A single small alanine lies on a strand of ferrous iron transport protein A from Propionibacteriaceae, with hydrophobic side chains nearby and its backbone free to pair with a partner. That protein is our target, and we approach it with a 94-residue minibinder.

The target sequence, possibly one domain of the protein: MDTPLLLTGVHPDHTTARRLASLGLRRGSRIELVQRLAGGGRIVSVAGGRVAVDAAVLRELSAEVAA

The starting binder: SLLEEKKKELARLESRKGLARFTLEFKQAGLSEKEIEKINIVFHPESGEDVPESELKEYAKKLRPKSKKELKKIIKELDKKVKAAKKEVKELES

Every structure and binding outcome we will see is a computational estimate, and none has been measured.

Our alanine is the target's A52. The binder's first helix lays F22 and F26 against it and the neighboring L37. A short binder strand, residues 40 to 42, pairs backbone to backbone with the target's R50, A52 and D54. A script chooses the edits, and each trial is compared with the working design, the best one so far.

## Trial 1: positions 22, 41 and 44

We begin with F22→N + I41→E + H44→K. The binder's F22 rests on the target's L37, A52, V53 and D54. I41 has a backbone hydrogen bond with target R19, while H44 touches target D13 and hydrogen-bonds to T16.

Predicted binding is much weaker, and no reliable pose emerges. Losing a broad nonpolar ring could contribute, but the three edits cannot be separated.

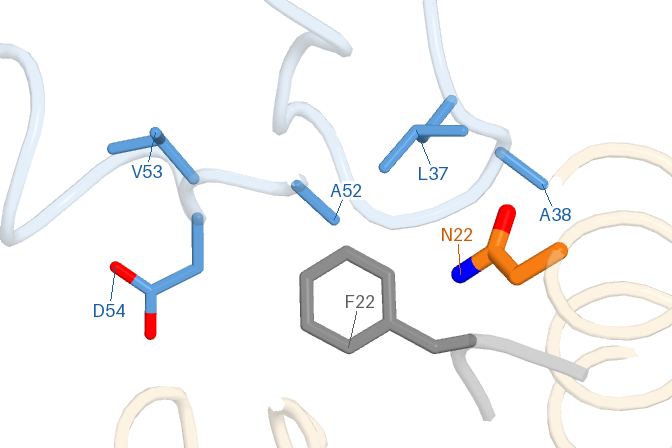
F22→N near target L37, A52, V53 and D54, with the old side chain gray, the new one orange and target residues blue. Here and below, any dashes link polar atoms that lie close in one sampled model; the description keeps to bonds found in a majority of the models.

## Trial 2: positions 22 and 42

Next comes F22→I + V42→W. This again replaces the ring over target A52, along with a valine that packs against target L20 and pairs its backbone with A52 and D54.

The pair is predicted to be very harmful, leaving the binder's placement uncertain. Strand pairing fixes where a side chain points, so tryptophan may have nowhere to fit.

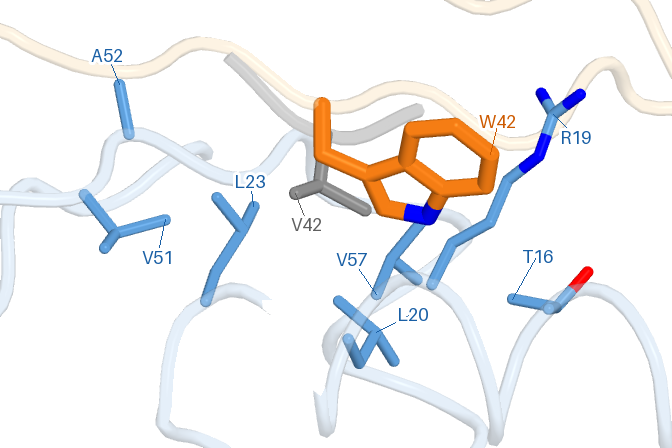
V42→W among target T16, R19, L20 and L23.

## Trial 3: positions 26 and 42

In F26→N + V42→H, the binder gives up a ring lying on target L37, I43 and A52, and the valine against L20.

Predicted binding is far weaker, with no dependable complex to inspect. Both edits bring polar groups to greasy surfaces, where they would probably shed water without finding hydrogen-bond partners.

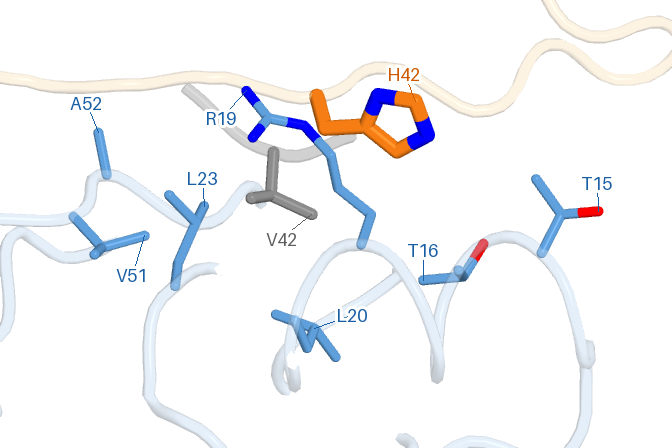
V42→H, laid onto the earlier design's pose, near target R19, L20 and L23.

## Trial 4: positions 25, 26 and 43

Now take E25→Q + F26→Y + F43→M. The binder's E25 touches target L37 and A38 and hydrogen-bonds to the backbone of G39. F26 covers the patch around target L37, and F43 leans on target D54.

Modest as they look, together these edits are predicted to be very harmful, and the pose becomes uncertain. One suspect is tyrosine's hydroxyl, which adds length and polarity over a nonpolar patch.

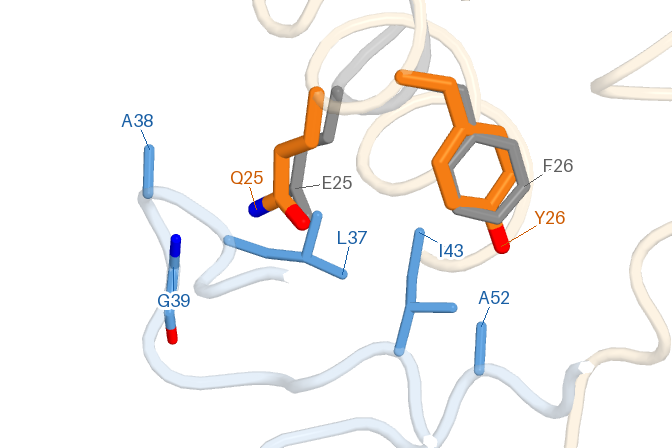
F26→Y + E25→Q beside target L37, A38, G39 and I43.

## Trial 5: positions 29, 43 and 44

With A29→H + F43→L + H44→Y, we move outward. The binder's A29 just grazes target Q35, F43 rests on D54, and H44 meets D13 and T16.

Predicted binding comes out much weaker. Without a trustworthy pose, we have no contacts to explain why.

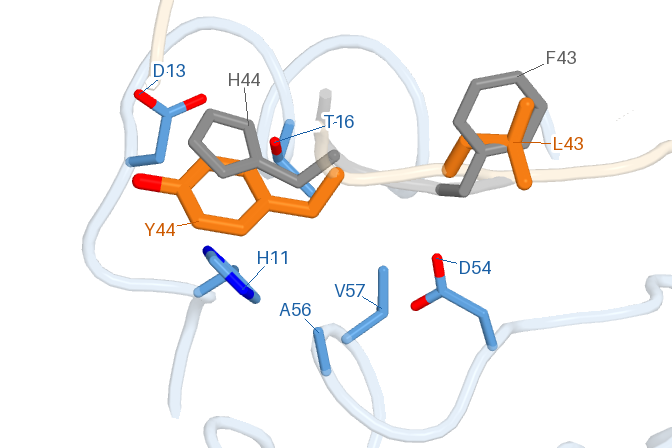
H44→Y + F43→L near target D13, T16 and D54.

## Trial 6: positions 29 and 44

A29→Y + H44→R revisits the alanine near target Q35 and the histidine that hydrogen-bonds to target T16.

This combination is predicted to be harmful. The binder's Y29 does pack on Q35, and R44 forms a salt bridge with target D13, but the T16 bond is gone. An exposed salt bridge competes with water, so it may repay little of what is lost.

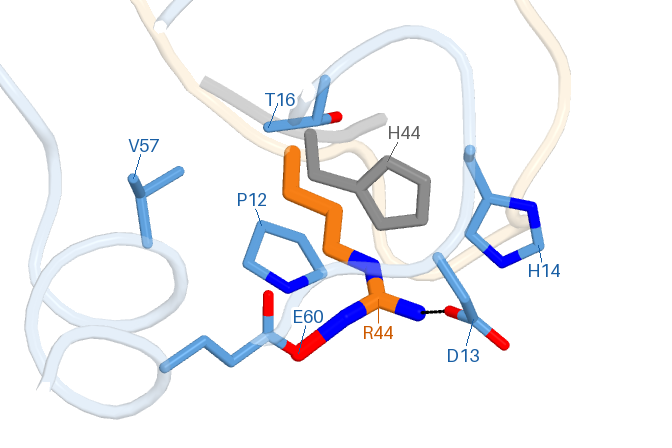
H44→R near target D13 and T16.

## Trial 7: positions 22 and 39

Consider F22→Y + I39→L. The binder's F22 spans target L37 and A52 through D54, while I39 lies along target R50, V51 and A52.

Predicted binding is weaker. Y22 gains a hydrogen bond to target D54 but leaves V53. L39 keeps R50 and trades V51 and A52 for target I43. The binder's V42 reaches target V57, yet E25 loses L37, and H44 loses D13 and T16. Poorer coverage of the target strand may outweigh the gains.

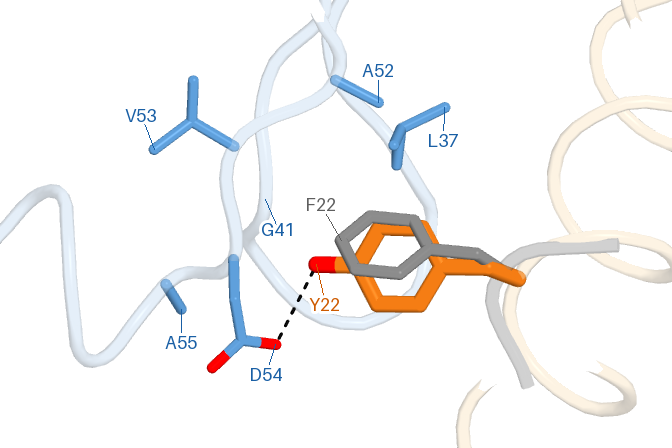
F22→Y beside target L37, A52, V53 and D54.

## Trial 8: positions 26, 31 and 40

Here we have F26→L + L31→F + N40→I. The binder's F26 sits on target L37, I43 and A52, and L31 brushes Q35 and I43. N40 touches target L23 and pairs its backbone with R50 and A52.

The set is predicted to be very harmful, and no convincing pose results. All three new residues are hydrophobic, so shape may be the problem, though we cannot say where.

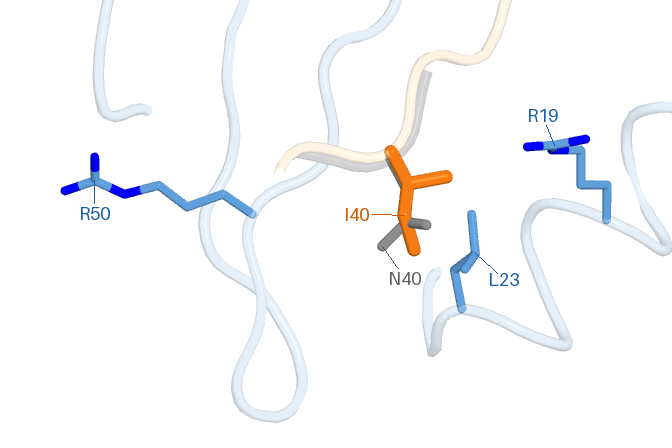
N40→I beside target R19, L23 and R50.

## Trial 9: positions 42 and 53

V42→S + E53→K replaces the binder's valine against target L20 and its glutamate in a salt bridge with target R19.

Predicted binding is far weaker, and the binder has no well-defined position. Serine offers little nonpolar surface, and lysine would put like charges together, so either could be responsible.

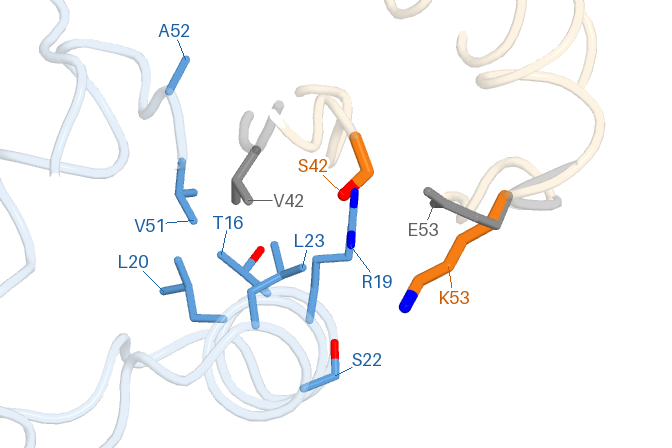
V42→S + E53→K, laid onto the earlier design's pose, near target R19, L20 and L23.

## Trial 10: positions 22, 25 and 40

Now try F22→N + E25→R + N40→A. These replace the ring over target A52, the glutamate bonded to target G39, and the asparagine against target L23.

The edits are predicted to be harmful, despite several new polar contacts. N22 hydrogen-bonds to target D54, while R25 bonds to the A38 backbone and forms a salt bridge with D54. Elsewhere, binder D50 pairs with target R18, and V42 reaches V57. A40 preserves the old contacts. The likely cost is the lost nonpolar packing at position 22.

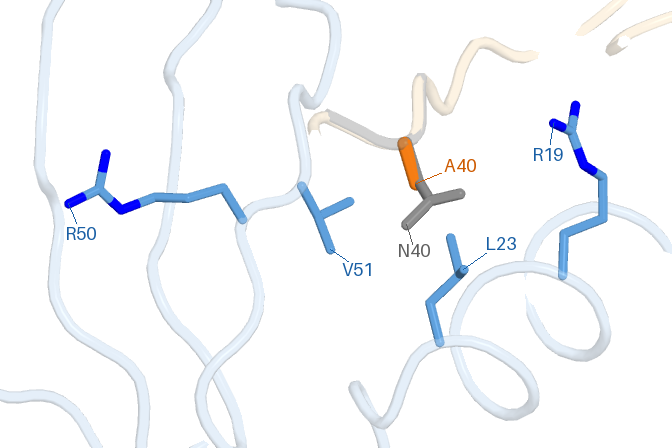
N40→A near target R19, L23, R50 and V51.

## Trial 11: positions 22 and 40

F22→K + N40→F removes the ring over target L37 and A52 and adds one where the binder's strand meets target L23.

Predicted binding is weaker. F40 makes the same contacts as asparagine, but K22 only skims target L37, A52 and D54. The binder's F43 and H44 also lose their contacts with D54, D13 and T16. Lysine seems a poor cover for this surface, and loosening it may disturb the nearby loop.

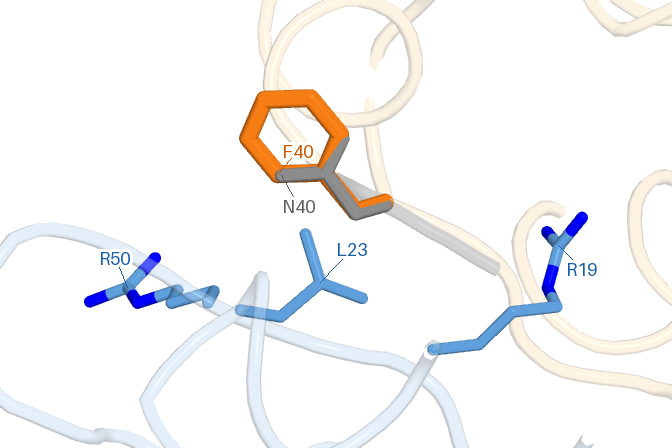
N40→F beside target R19, L23 and R50.

## Trial 12: positions 26, 29 and 40

Our edits are F26→Y + A29→G + N40→R. The old residues lie on the target's L37 patch, near Q35, and against L23, respectively.

Together they are predicted to be very harmful, with no credible pose. Tyrosine at 26 is again a suspect, but glycine can also loosen a helix, and arginine would approach the target's positive R19 and R50.

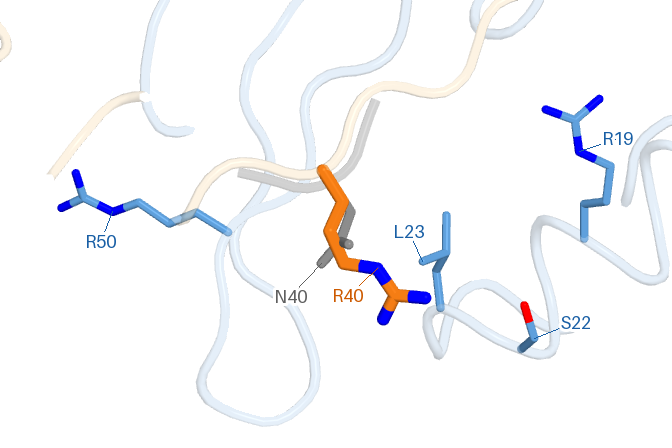
N40→R near target R19, S22, L23 and R50.

## Trial 13: positions 22 and 26

F22→M + F26→L replaces both helix rings. They share target L37 and A52, with F22 also touching V53 and D54, and F26 touching I43.

Predicted binding is much stronger, and this becomes the working design. M22 holds target A52, V53 and D54, while L26 keeps all of its predecessor's partners. The binder's A29 gains a backbone hydrogen bond with target Q35, and L31 packs on I43. H44 switches its hydrogen bond from T16 to D13, and E25 stops packing on L37 and A38.

Slimmer nonpolar side chains may let the helix settle more snugly, though the credit belongs to the pair. Notice that F26→L also appeared in trial 8, with different companions and the opposite result.

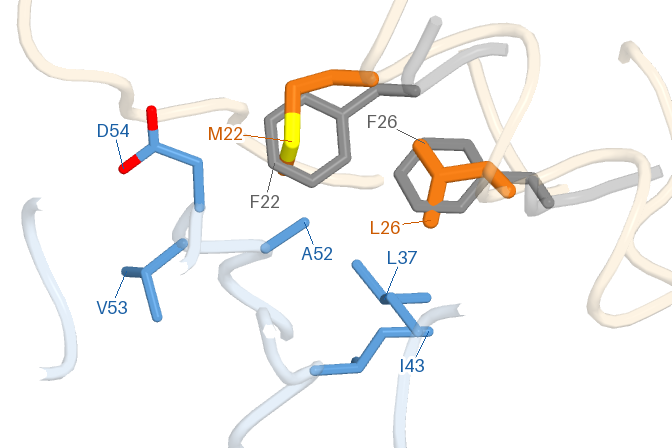
F22→M + F26→L against target L37, I43, A52, V53 and D54.

## Trial 14: positions 16, 40 and 45

On that background comes R16→Q + N40→D + P45→K. The binder's R16 and P45 have no steady partners on the target, while N40 touches L23 and pairs with the target strand.

The set is predicted to be helpful, and all three edits join the working design. D40 keeps the same contacts, and Q16 and K45 still have no steady ones. V42 gains target V57, while H44 loses its bond to D13. Aspartate might suit the nearby target R19 and R50, but no salt bridge appears, and the contacts do not settle the cause.

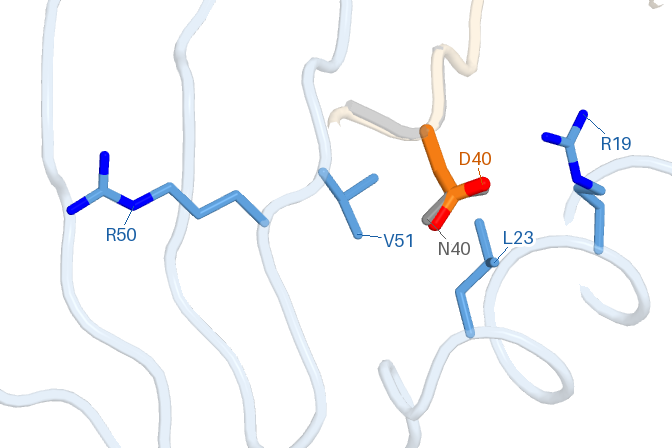
N40→D near target R19, L23, R50 and V51.

## Trial 15: positions 29 and 31

A29→M + L31→W enlarges the binder's alanine, whose backbone bonds to target Q35, and its leucine, which rests on target I43.

Predicted binding is weaker. M29 packs on Q35 without the backbone bond, and W31 hydrogen-bonds to Q35 and touches target I43 and R50. Meanwhile, L26 loses target L37 and A52. Bulk at the edge may be propping the helix away from the center.

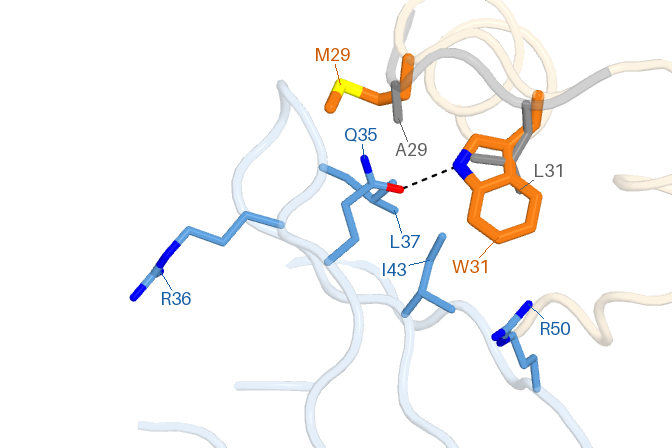
L31→W + A29→M near target Q35, L37, I43 and R50.

## Trial 16: positions 29 and 42

A29→D + V42→K puts charges in place of the alanine bonded to target Q35 and the valine now packed against target L20 and V57.

The pair is predicted to be very harmful, and no clear pose survives. Burying lysine among nonpolar residues is probably costly, although aspartate may also unsettle the binder's helix.

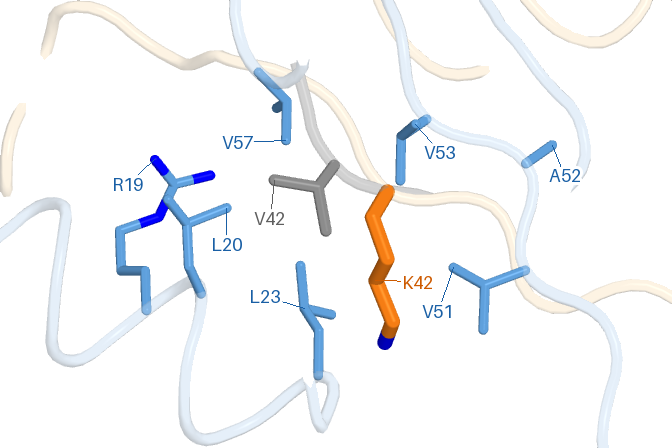
V42→K among target L20, L23, V53 and V57.

## Trial 17: positions 26, 31 and 43

Then comes L26→F + L31→S + F43→Y. The binder's L26 covers target L37, I43 and A52, L31 also touches I43, and F43 rests on D54.

Predicted binding is far weaker, with the complex poorly defined. Restoring the ring while shrinking its neighbor may spoil the fit around target I43.

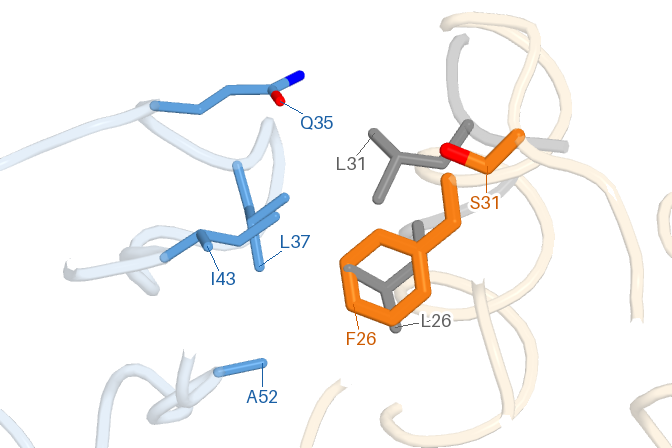
L26→F + L31→S near target Q35, L37, I43 and A52.

## Trial 18: positions 40 and 43

In D40→M + F43→Y, we change the binder's aspartate against target L23 and its phenylalanine on target D54.

These edits are predicted to be harmful, yet both new residues keep the old contacts, which leaves the result unexplained. Since Y43 allows a pose here, it probably does not account for trial 17 by itself.

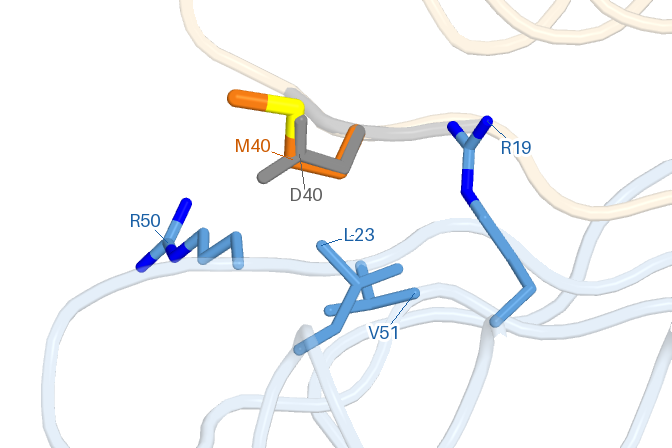
D40→M beside target R19, L23, R50 and V51.

## What the target wants

The best design comes from trial 14 and carries R16→Q + F22→M + F26→L + N40→D + P45→K. Its modelled interface is confident, and its predicted binding is much stronger than the starting binder's.

Its sequence: SLLEEKKKELARLESQKGLARMTLELKQAGLSEKEIEKIDIVFHKESGEDVPESELKEYAKKLRPKSKKELKKIIKELDKKVKAAKKEVKELES

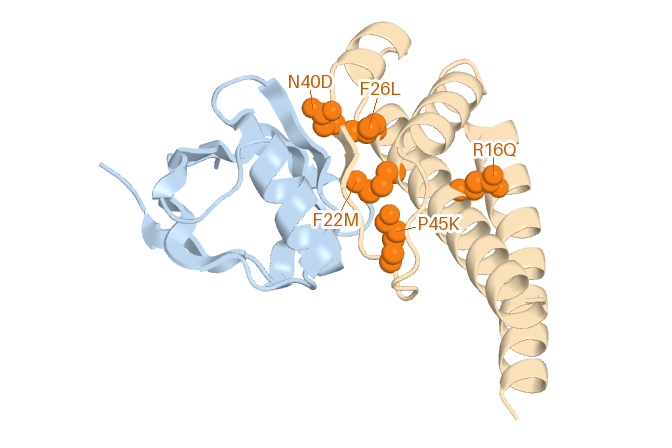
The whole final complex, with the target pale blue, the binder pale orange and side chains that differ from the start as orange spheres.

The predictions favor a binder that pairs its strand with the target's R50, A52 and D54 and covers the nonpolar surface on either side. On the helix side, they favor flexible hydrophobic residues, with M22 and L26 together over target L37, I43, A52 and V53. A small A29 by target Q35, L31 on target I43, and I39 along target R50 to A52 complete that face.

On the strand, they favor a compact, nonpolar V42 against target L20 and V57. Every variant replacing it loses a reliable pose, though each carries another edit too. Binder position 40 can keep its backbone pairing with several side chains, and aspartate is the one in the best design. In the following loop, F43 rests on target D54, and H44 ends up touching A56, with a backbone hydrogen bond to D54.

The predictions argue against polar or charged side chains at binder positions 22, 26 and 42, and against extra bulk at 29 and 31. They also discourage giving up central packing for new hydrogen bonds or salt bridges at the rim. Because every trial combines edits, these preferences are inferences from the overall pattern.